An aspartate on one of the helices of the target, an HTH psq-type domain-containing protein from Vibrio, sits amid the surface that a 123-residue nanobody is modelled to cover. Structures and outcomes here all come from computation, and no statement about binding rests on an experiment.

The target sequence, which may be one domain of the protein, is: MLQKRTSGRPASDDKTIFAVYDQAKTYTNVSVAKQNGISLSTVSRFKRIVKNDPDRFQEYMTKEEYAVLKYKKDIKGK

The starting nanobody is: QVQLVESGGGLVQAGGSLRLSCAASESIDSFGYMGWFRQAPGPEREFVATIRLKGGIEYYRNSVKGRFTISRDNAKNTVYLQMNNMKPEDTAVYYCAAIPPGKLQRLSDVAYWGQGTQVTVSS

Computed backbone of the complex, before any changes:
């Protein structure tokens, strides 16, 4: 059985996804991929998930960070 | 103006444990990250562990993952570093650090430092 859908830990998954996004502000995608044991494409995907759904990750964001991502998402949706 | 006061350093045998504490003079919710850097004899302080205070995300230097755990107690304005399975390579002065909101997890963005606490691991 592959582990994909059965990991069943949404808060842990969200925390991991946001951590990758946050690390990528300081480190290269290659370094973040190595540090987390994931592929480059997964790093890119996690960054996109946060940017496209800031409401999901709101508990990890300052008000300022949330406002910026929410605005950018709203502009793209138009 | 922000004071960071470390405690809990000392001498420990290899394989042993220590717990560091860092008490801040103001609410730790006012920072972006808090944590520890360390300096052995040599050039610069190196990253050990931080916690992103909004949401509690923890970050670790690879060489300490699985051995060290960072945590916080907001009511006490305190961050903790539990150091288990310690090795001689962990010997250093450990400095509590606070990074303001909007800054990154890097040495140049630390705004406030503690006084440092010596941790010595004997073999």
């Amino acid at each position: 059985m592959l582990q994909k859908r059965t990991s069943g830990r949404p808060a842990s998954d969200d925390k991991t996804i946001f951590a990758v996004y946050d690390q990528a502000k300081t480190y290269t995608n290659v370094s973040v991929a190595k540090q987390n044991g994931i592929s480059l494409s997964t790093v890119s995907r996690f960054k996109r998930i946060v940017k496209n759904d800031p409401d999901r990750f709101q508990e990890y964001m300052t008000k300022e960070e949330y406002a910026v991502l929410k605005y950018k998402k709203d502009i793209k949706g138009k | 103006q922000v004071q960071l006061v470390e405690s809990g350093g000392g001498l420990v045998q290899a394989g042993g444990s220590l717990r560091l504490s860092c008490a801040a003079s103001e609410s730790i919710d006012s920072f972006g990250y808090m944590g520890w850097f360390r300096q052995a004899p040599g050039p610069e302080r190196e990253f050990v562990a931080t916690i992103r205070l909004k949401g509690g995300i923890e970050y670790y230097r690879n060489s300490v993952k699985g051995r060290f755990t960072i945590s916080r107690d907001n009511a006490k304005n305190t961050v903790y570093l539990q150091m288990n399975n310690m090795k001689p390579e962990d010997t250093a002065v450990y400095y509590c650090a606070a990074i303001p909101p909007g800054k990154l997890q890097r040495l140049s963005d630390v705004a406030y430092w503690g006084q440092g606490t010596q941790v010595t691991v004997s073999s």

Numbering runs sequentially along each chain, without an antibody scheme. The aspartate is target D22. At the start it accepts hydrogen bonds from binder Y33 and Y59 and forms a salt bridge with binder R52, which also pairs with target E65. Binder I57 lies against target F18, A19 and Y60. Each variant is made from, and compared with, the best design so far, called the parent.

Under Y33L, predicted affinity for the target falls sharply. The tyrosine, in CDR1, donates a hydrogen bond to target D22, and with leucine there the complex cannot be modelled reliably. Leucine has no donor on its side chain, so it probably leaves the carboxylate short of a partner. The starting design remains the parent.

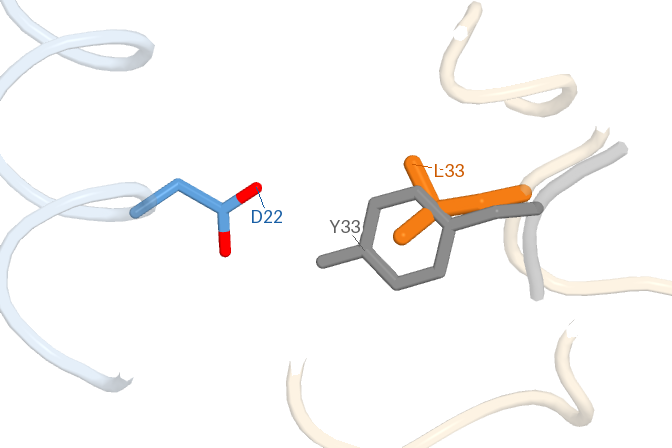
Y33L is shown beside target D22, with the old side chain in gray, the new one in orange and the target's residues in blue. These views use one predicted model apiece and draw its polar contacts as dashes; the discussion ignores those that don't recur across predictions.

Following G32A/K103G, the target is predicted to be bound better than by the parent. Neither position 32 in CDR1 nor position 103 in CDR3 touches the target consistently, before or after, and binder R52 loses some close contact with target D22 while keeping the salt bridge. The contacts do not explain the gain, which may arise from loop shape. Both mutations are carried forward.

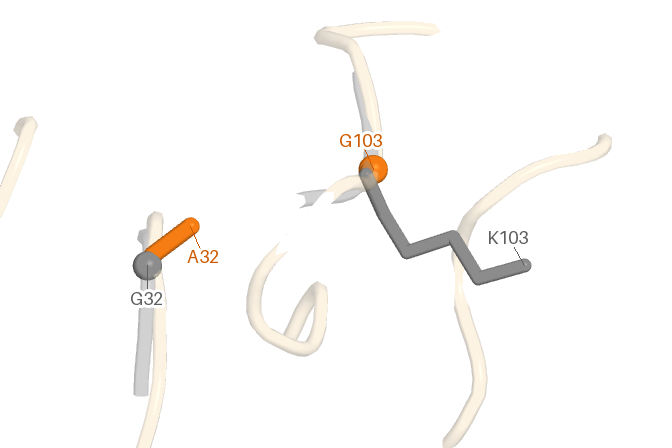
G32A/K103G is shown with no target residue near enough to draw.

Relative to the parent, G55L/Y59L makes the modelled interaction much weaker. In CDR2, G55 grazes target K15, E59 and Y60, while Y59 lies across target A19, D22 and Q23 and hydrogen bonds to D22. The variant has no dependable placement on the target. Added bulk at 55 and the missing phenol at 59 could each contribute, and the pair is discarded.

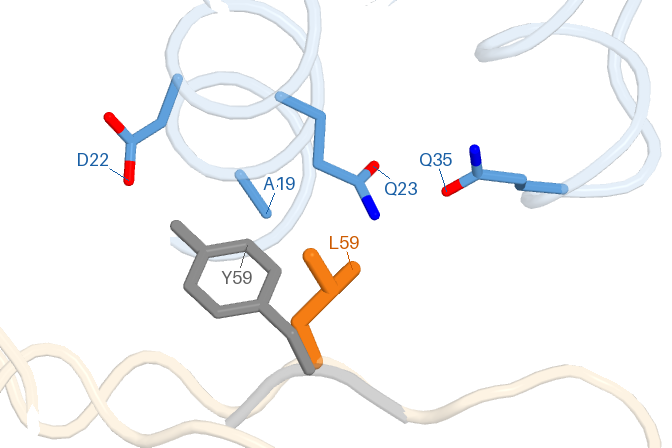
Y59L, with the variant laid onto the earlier design's pose, is shown with target A19, D22, Q23 and Q35.

With Y59F, computed affinity goes down. Phenylalanine keeps the ring against target A19, D22 and Q23, but the hydrogen bond to D22 disappears. Because the two side chains differ only by a hydroxyl, the comparison suggests that this group adds something the ring alone cannot supply. Tyrosine stays.

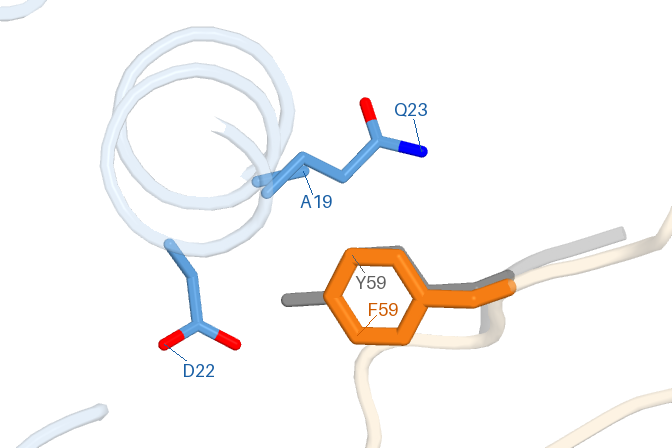
Y59F is shown with target A19, D22 and Q23.

Following K54F, the target is expected to be bound far worse than by the parent. The CDR2 lysine rests against target Y60 and M61. Phenylalanine touches M61 and T62 instead, and binder L104 picks up target T26. A rigid ring may fit this spot less well than a flexible, charged chain, though the contacts hardly account for so large a loss. The mutation is dropped.

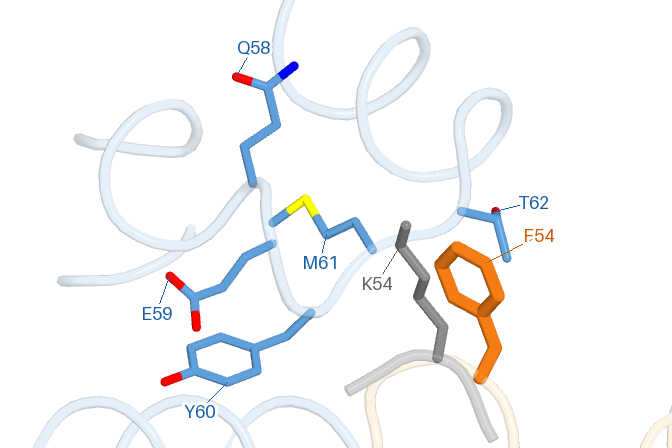
K54F is shown with target Q58, E59, Y60, M61 and T62.

Compared with the parent, R52I/Y59S greatly weakens the predicted interaction. R52, in CDR2, lies against target F18, forms salt bridges with D22 and E65, and hydrogen bonds to the backbone of target Y60, all despite the like charge of target K25 nearby. Isoleucine can make none of these polar bonds, and serine is probably too short to replace Y59 at D22. No reliable complex emerges, the blame cannot be divided, and neither mutation is kept.

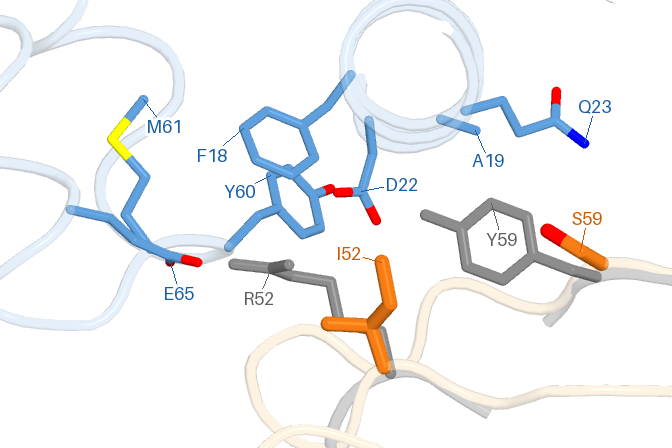
R52I/Y59S, laid onto the earlier design's pose, is shown with target F18, A19, D22, Q23, Y60, M61 and E65.

Under G103K, predicted affinity holds about steady. Neither glycine nor the restored lysine makes a lasting contact with the target. Since undoing this half of G32A/K103G changes little, the earlier gain probably owes more to G32A, perhaps because alanine restricts the CDR1 backbone. The parent keeps G103.

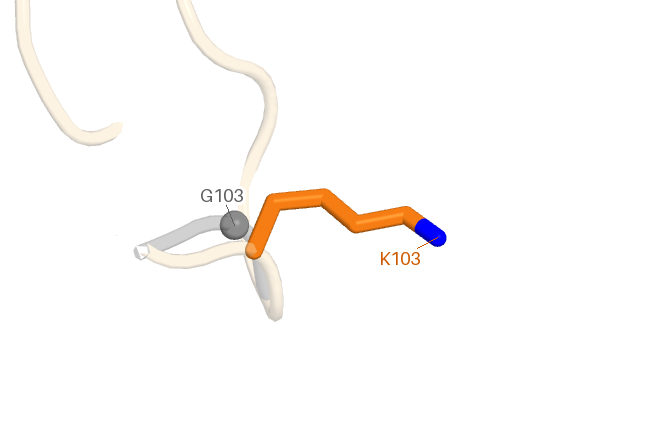
G103K is shown, with no target residue within drawing range.

Following G55H/L104D, modelled binding is far worse than the parent's. G55 only skims target K15, E59 and Y60, and L104 in CDR3 leans on target K25. An aspartate might seem a natural partner for that lysine, but the variant yields no trustworthy arrangement in which to look for a salt bridge. Either the new ring or the new charge could be responsible, and both are set aside.

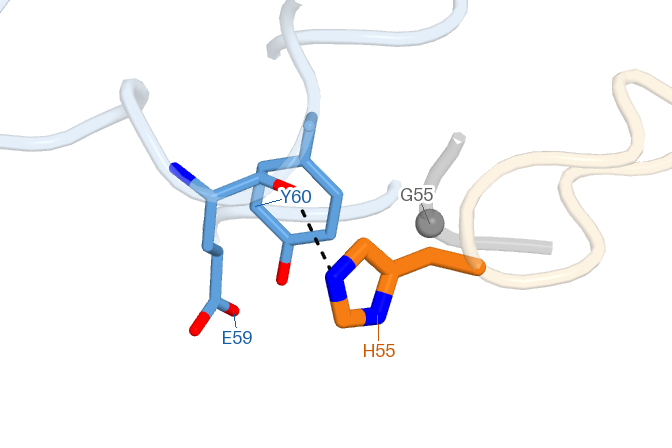
G55H is shown with target E59 and Y60.

Relative to the parent, L104G makes the predicted interaction stronger. The leucine's contact with target K25 gives way to a light touch on K25 and T26. Elsewhere, binder P101 settles against target T62 and E65 and binder K54 reaches T62, while framework K65 loses its hydrogen bond to the backbone of target Q35. Removing the side chain may let CDR3 seat itself more closely, so that a local loss buys contact elsewhere. This variant becomes the parent.

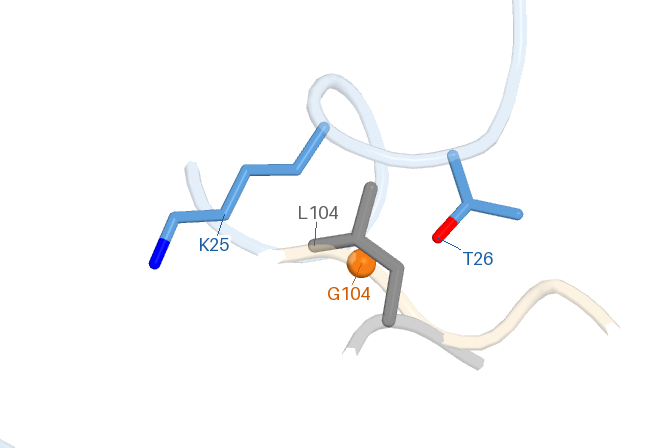
L104G is shown with target K25 and T26.

Under R106Y, computed affinity drops steeply. The CDR3 arginine touches target T26 and hydrogen bonds to the backbone of K25 and T26. Tyrosine keeps the T26 contacts and reaches Y27, but loses the bond to K25. The binder's framework Y60 gains a backbone hydrogen bond to target Q35, while the recently acquired contacts of P101 and K54 vanish. Arginine, with its several donors, seems better suited to holding the loop against backbone carbonyls, and it is retained.

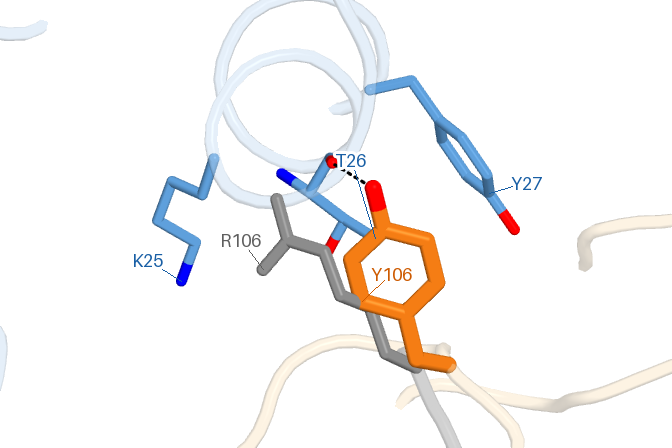
R106Y is shown with target K25, T26 and Y27.

Following G56A/Y59H, the target is predicted to be bound much less well than by the parent. In CDR2, A56 makes a backbone hydrogen bond to target K15, which glycine only brushed. Histidine still hydrogen bonds to D22 and touches A19, but no longer reaches Q23, and binder P101 leaves target T62 and E65. Keeping a bond to D22 is evidently not enough here, although the loss cannot be assigned to either mutation. The parent is unchanged.

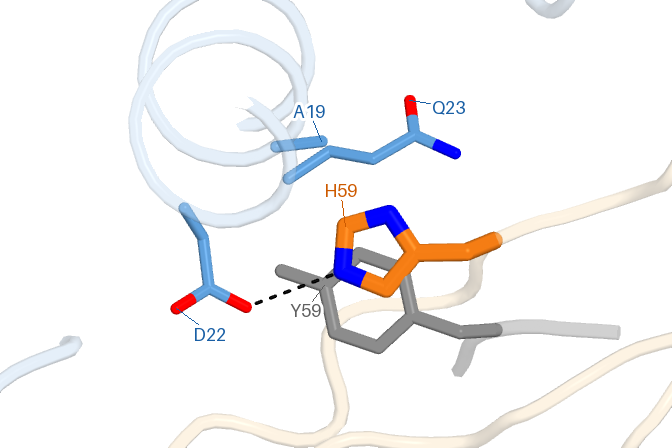
Y59H is shown with target A19, D22 and Q23.

Against the parent, P101L/G103E makes the modelled interaction much weaker. The CDR3 proline fits against target T62 and E65, whereas leucine scarcely reaches T62, a residue that binder K54 also loses. Glutamate at 103 finds no stable partner where glycine grazed target K25. The loop may need proline's rigidity, or may tolerate an acid poorly near this partly acidic surface. The pair is rejected.

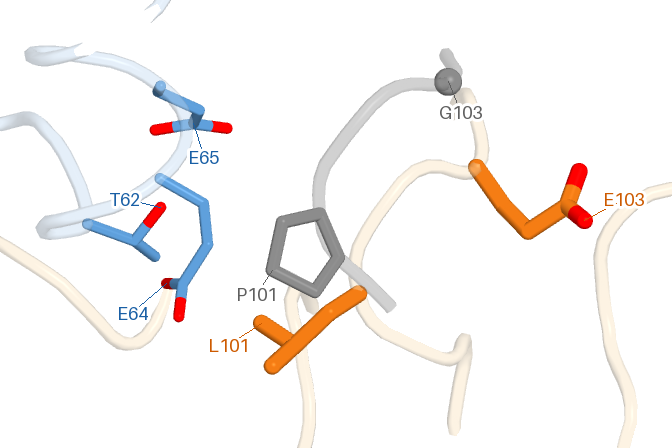
P101L/G103E is shown with target T62, E64 and E65.

With Y59I, predicted affinity falls a long way. Tyrosine's contacts with target A19, D22 and Q23 give way to a complex too uncertain to interpret. Isoleucine lacks both the hydroxyl and the flat ring, and its larger penalty than phenylalanine's, though on a different parent, suggests that both features count. Y59 is kept.

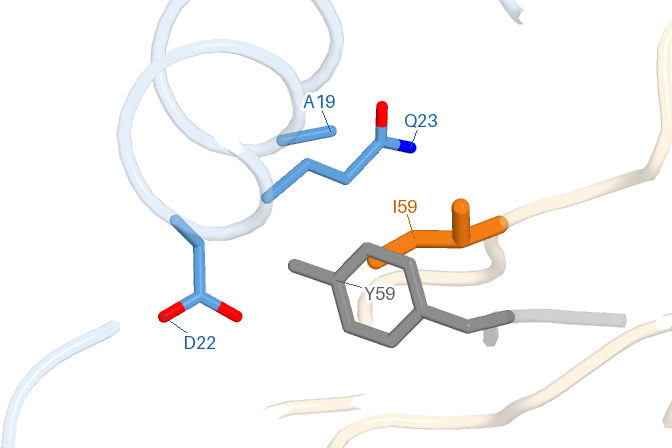
Y59I is shown with target A19, D22 and Q23.

Following R52Y/R106L, binding is expected to be far poorer than the parent's. The variant removes the arginine that bridges target D22 and E65, along with the one that holds the backbone of target K25 and T26, and no credible docking results. Tyrosine cannot supply the charge, nor leucine the side-chain hydrogen bonds. Their separate costs are unresolved, and both arginines stay.

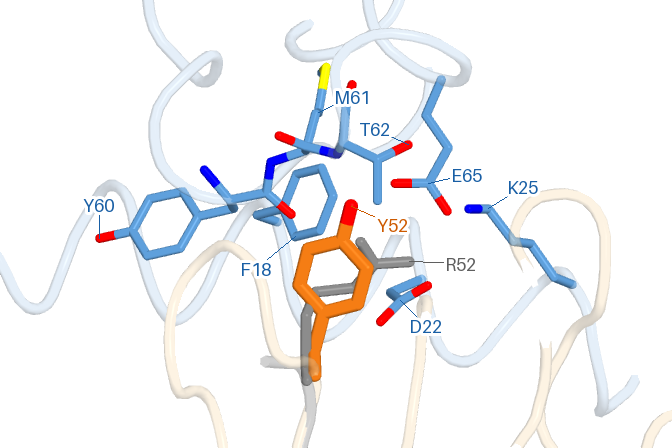
R52Y, with the variant laid onto the earlier design's pose, is shown with target F18, D22, K25, Y60, M61, T62 and E65.

Relative to the parent, Y33K strengthens the predicted interaction. Tyrosine's hydrogen bond and close contact with target D22 are replaced by a salt bridge. Binder G102 also gains a backbone hydrogen bond to target E65, while K54 slips away from target M61 and T62. Taken with Y33L, this suggests that position 33 needs a polar partner for the carboxylate, and that a positive charge serves better than a neutral hydroxyl. The mutation is carried forward.

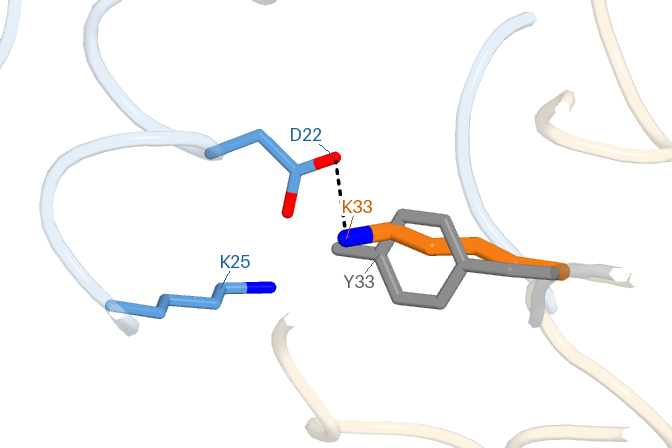
Y33K is shown with target D22 and K25.

Under Q105Y, computed affinity stays about level. This CDR3 position keeps its backbone hydrogen bond to target T26, and the new ring spreads over Q23, T26 and Y27. Binder K54 regains target M61, G55 bonds through its backbone to K15, and Y59 meets Y27. However, Y59 loses A19 and its hydrogen bond to D22, and R52 loses some contact with D22. Gains at the edge appear to cancel losses at the centre, and the parent keeps Q105.

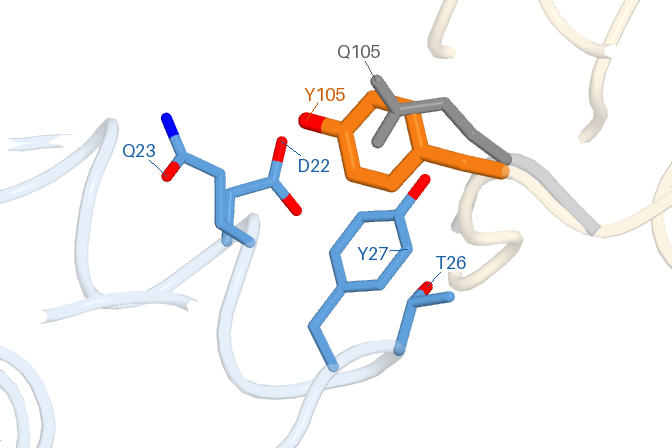
Q105Y is shown with target D22, Q23, T26 and Y27.

Following G55L, the target is predicted to be bound worse than by the parent. Leucine presses against target E59 and Y60, which glycine only skimmed. Binder K54 gains a hydrogen bond to the backbone of target M61 and Q105 gains one to T26, but R52 sits less closely against D22. The added contacts do not pay off, perhaps because this turn of CDR2 needs glycine's backbone freedom. That would also fit the earlier paired mutations at 55, and glycine is retained.

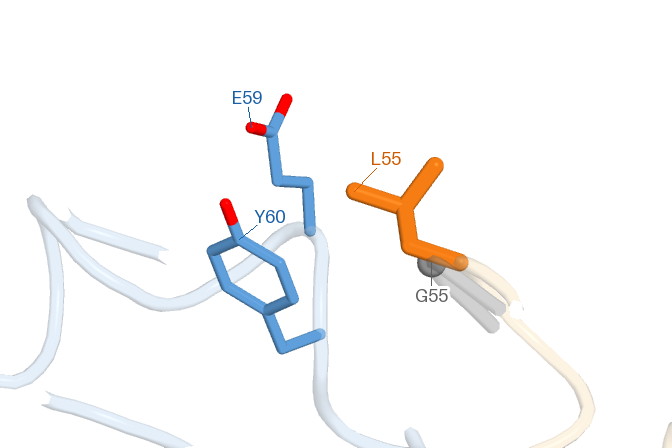
G55L is shown with target E59 and Y60.

The best design overall is G32A/Y33K/K103G/L104G. It has a confidently modelled interface and is predicted to bind far better than the starting nanobody.

Its sequence is: QVQLVESGGGLVQAGGSLRLSCAASESIDSFAKMGWFRQAPGPEREFVATIRLKGGIEYYRNSVKGRFTISRDNAKNTVYLQMNNMKPEDTAVYYCAAIPPGGGQRLSDVAYWGQGTQVTVSS

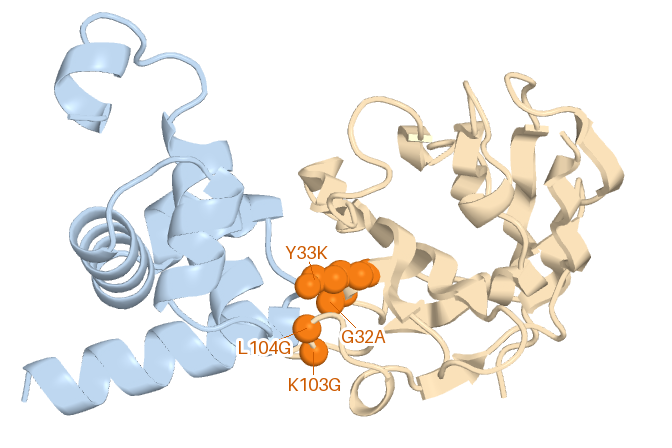
The whole final complex is shown with the target in pale blue, the binder in pale orange and the side chains that differ from the start as orange spheres.

The predictions favor a binder that surrounds target D22 with positive charges and hydrogen-bond donors: lysine at 33, tyrosine with both ring and hydroxyl at 59, and arginine at 52, which also reaches target E65. Beside this centre, binder I57 covers target K15, F18, A19 and Y60, though it is never varied, and lysine is preferred to phenylalanine at 54. In CDR3, the models favor arginine at 106 for the backbone of target K25 and T26, and glycine over leucine at 104, with P101 lying against target T62, E64 and E65. Alanine at 32 probably helps indirectly, and positions 103 and 105 allow some choice. The predictions argue against aliphatic side chains at 33 and 59, bulk at 55, aromatic replacements at 54 and 106, and peripheral contacts gained at the expense of the network around target D22.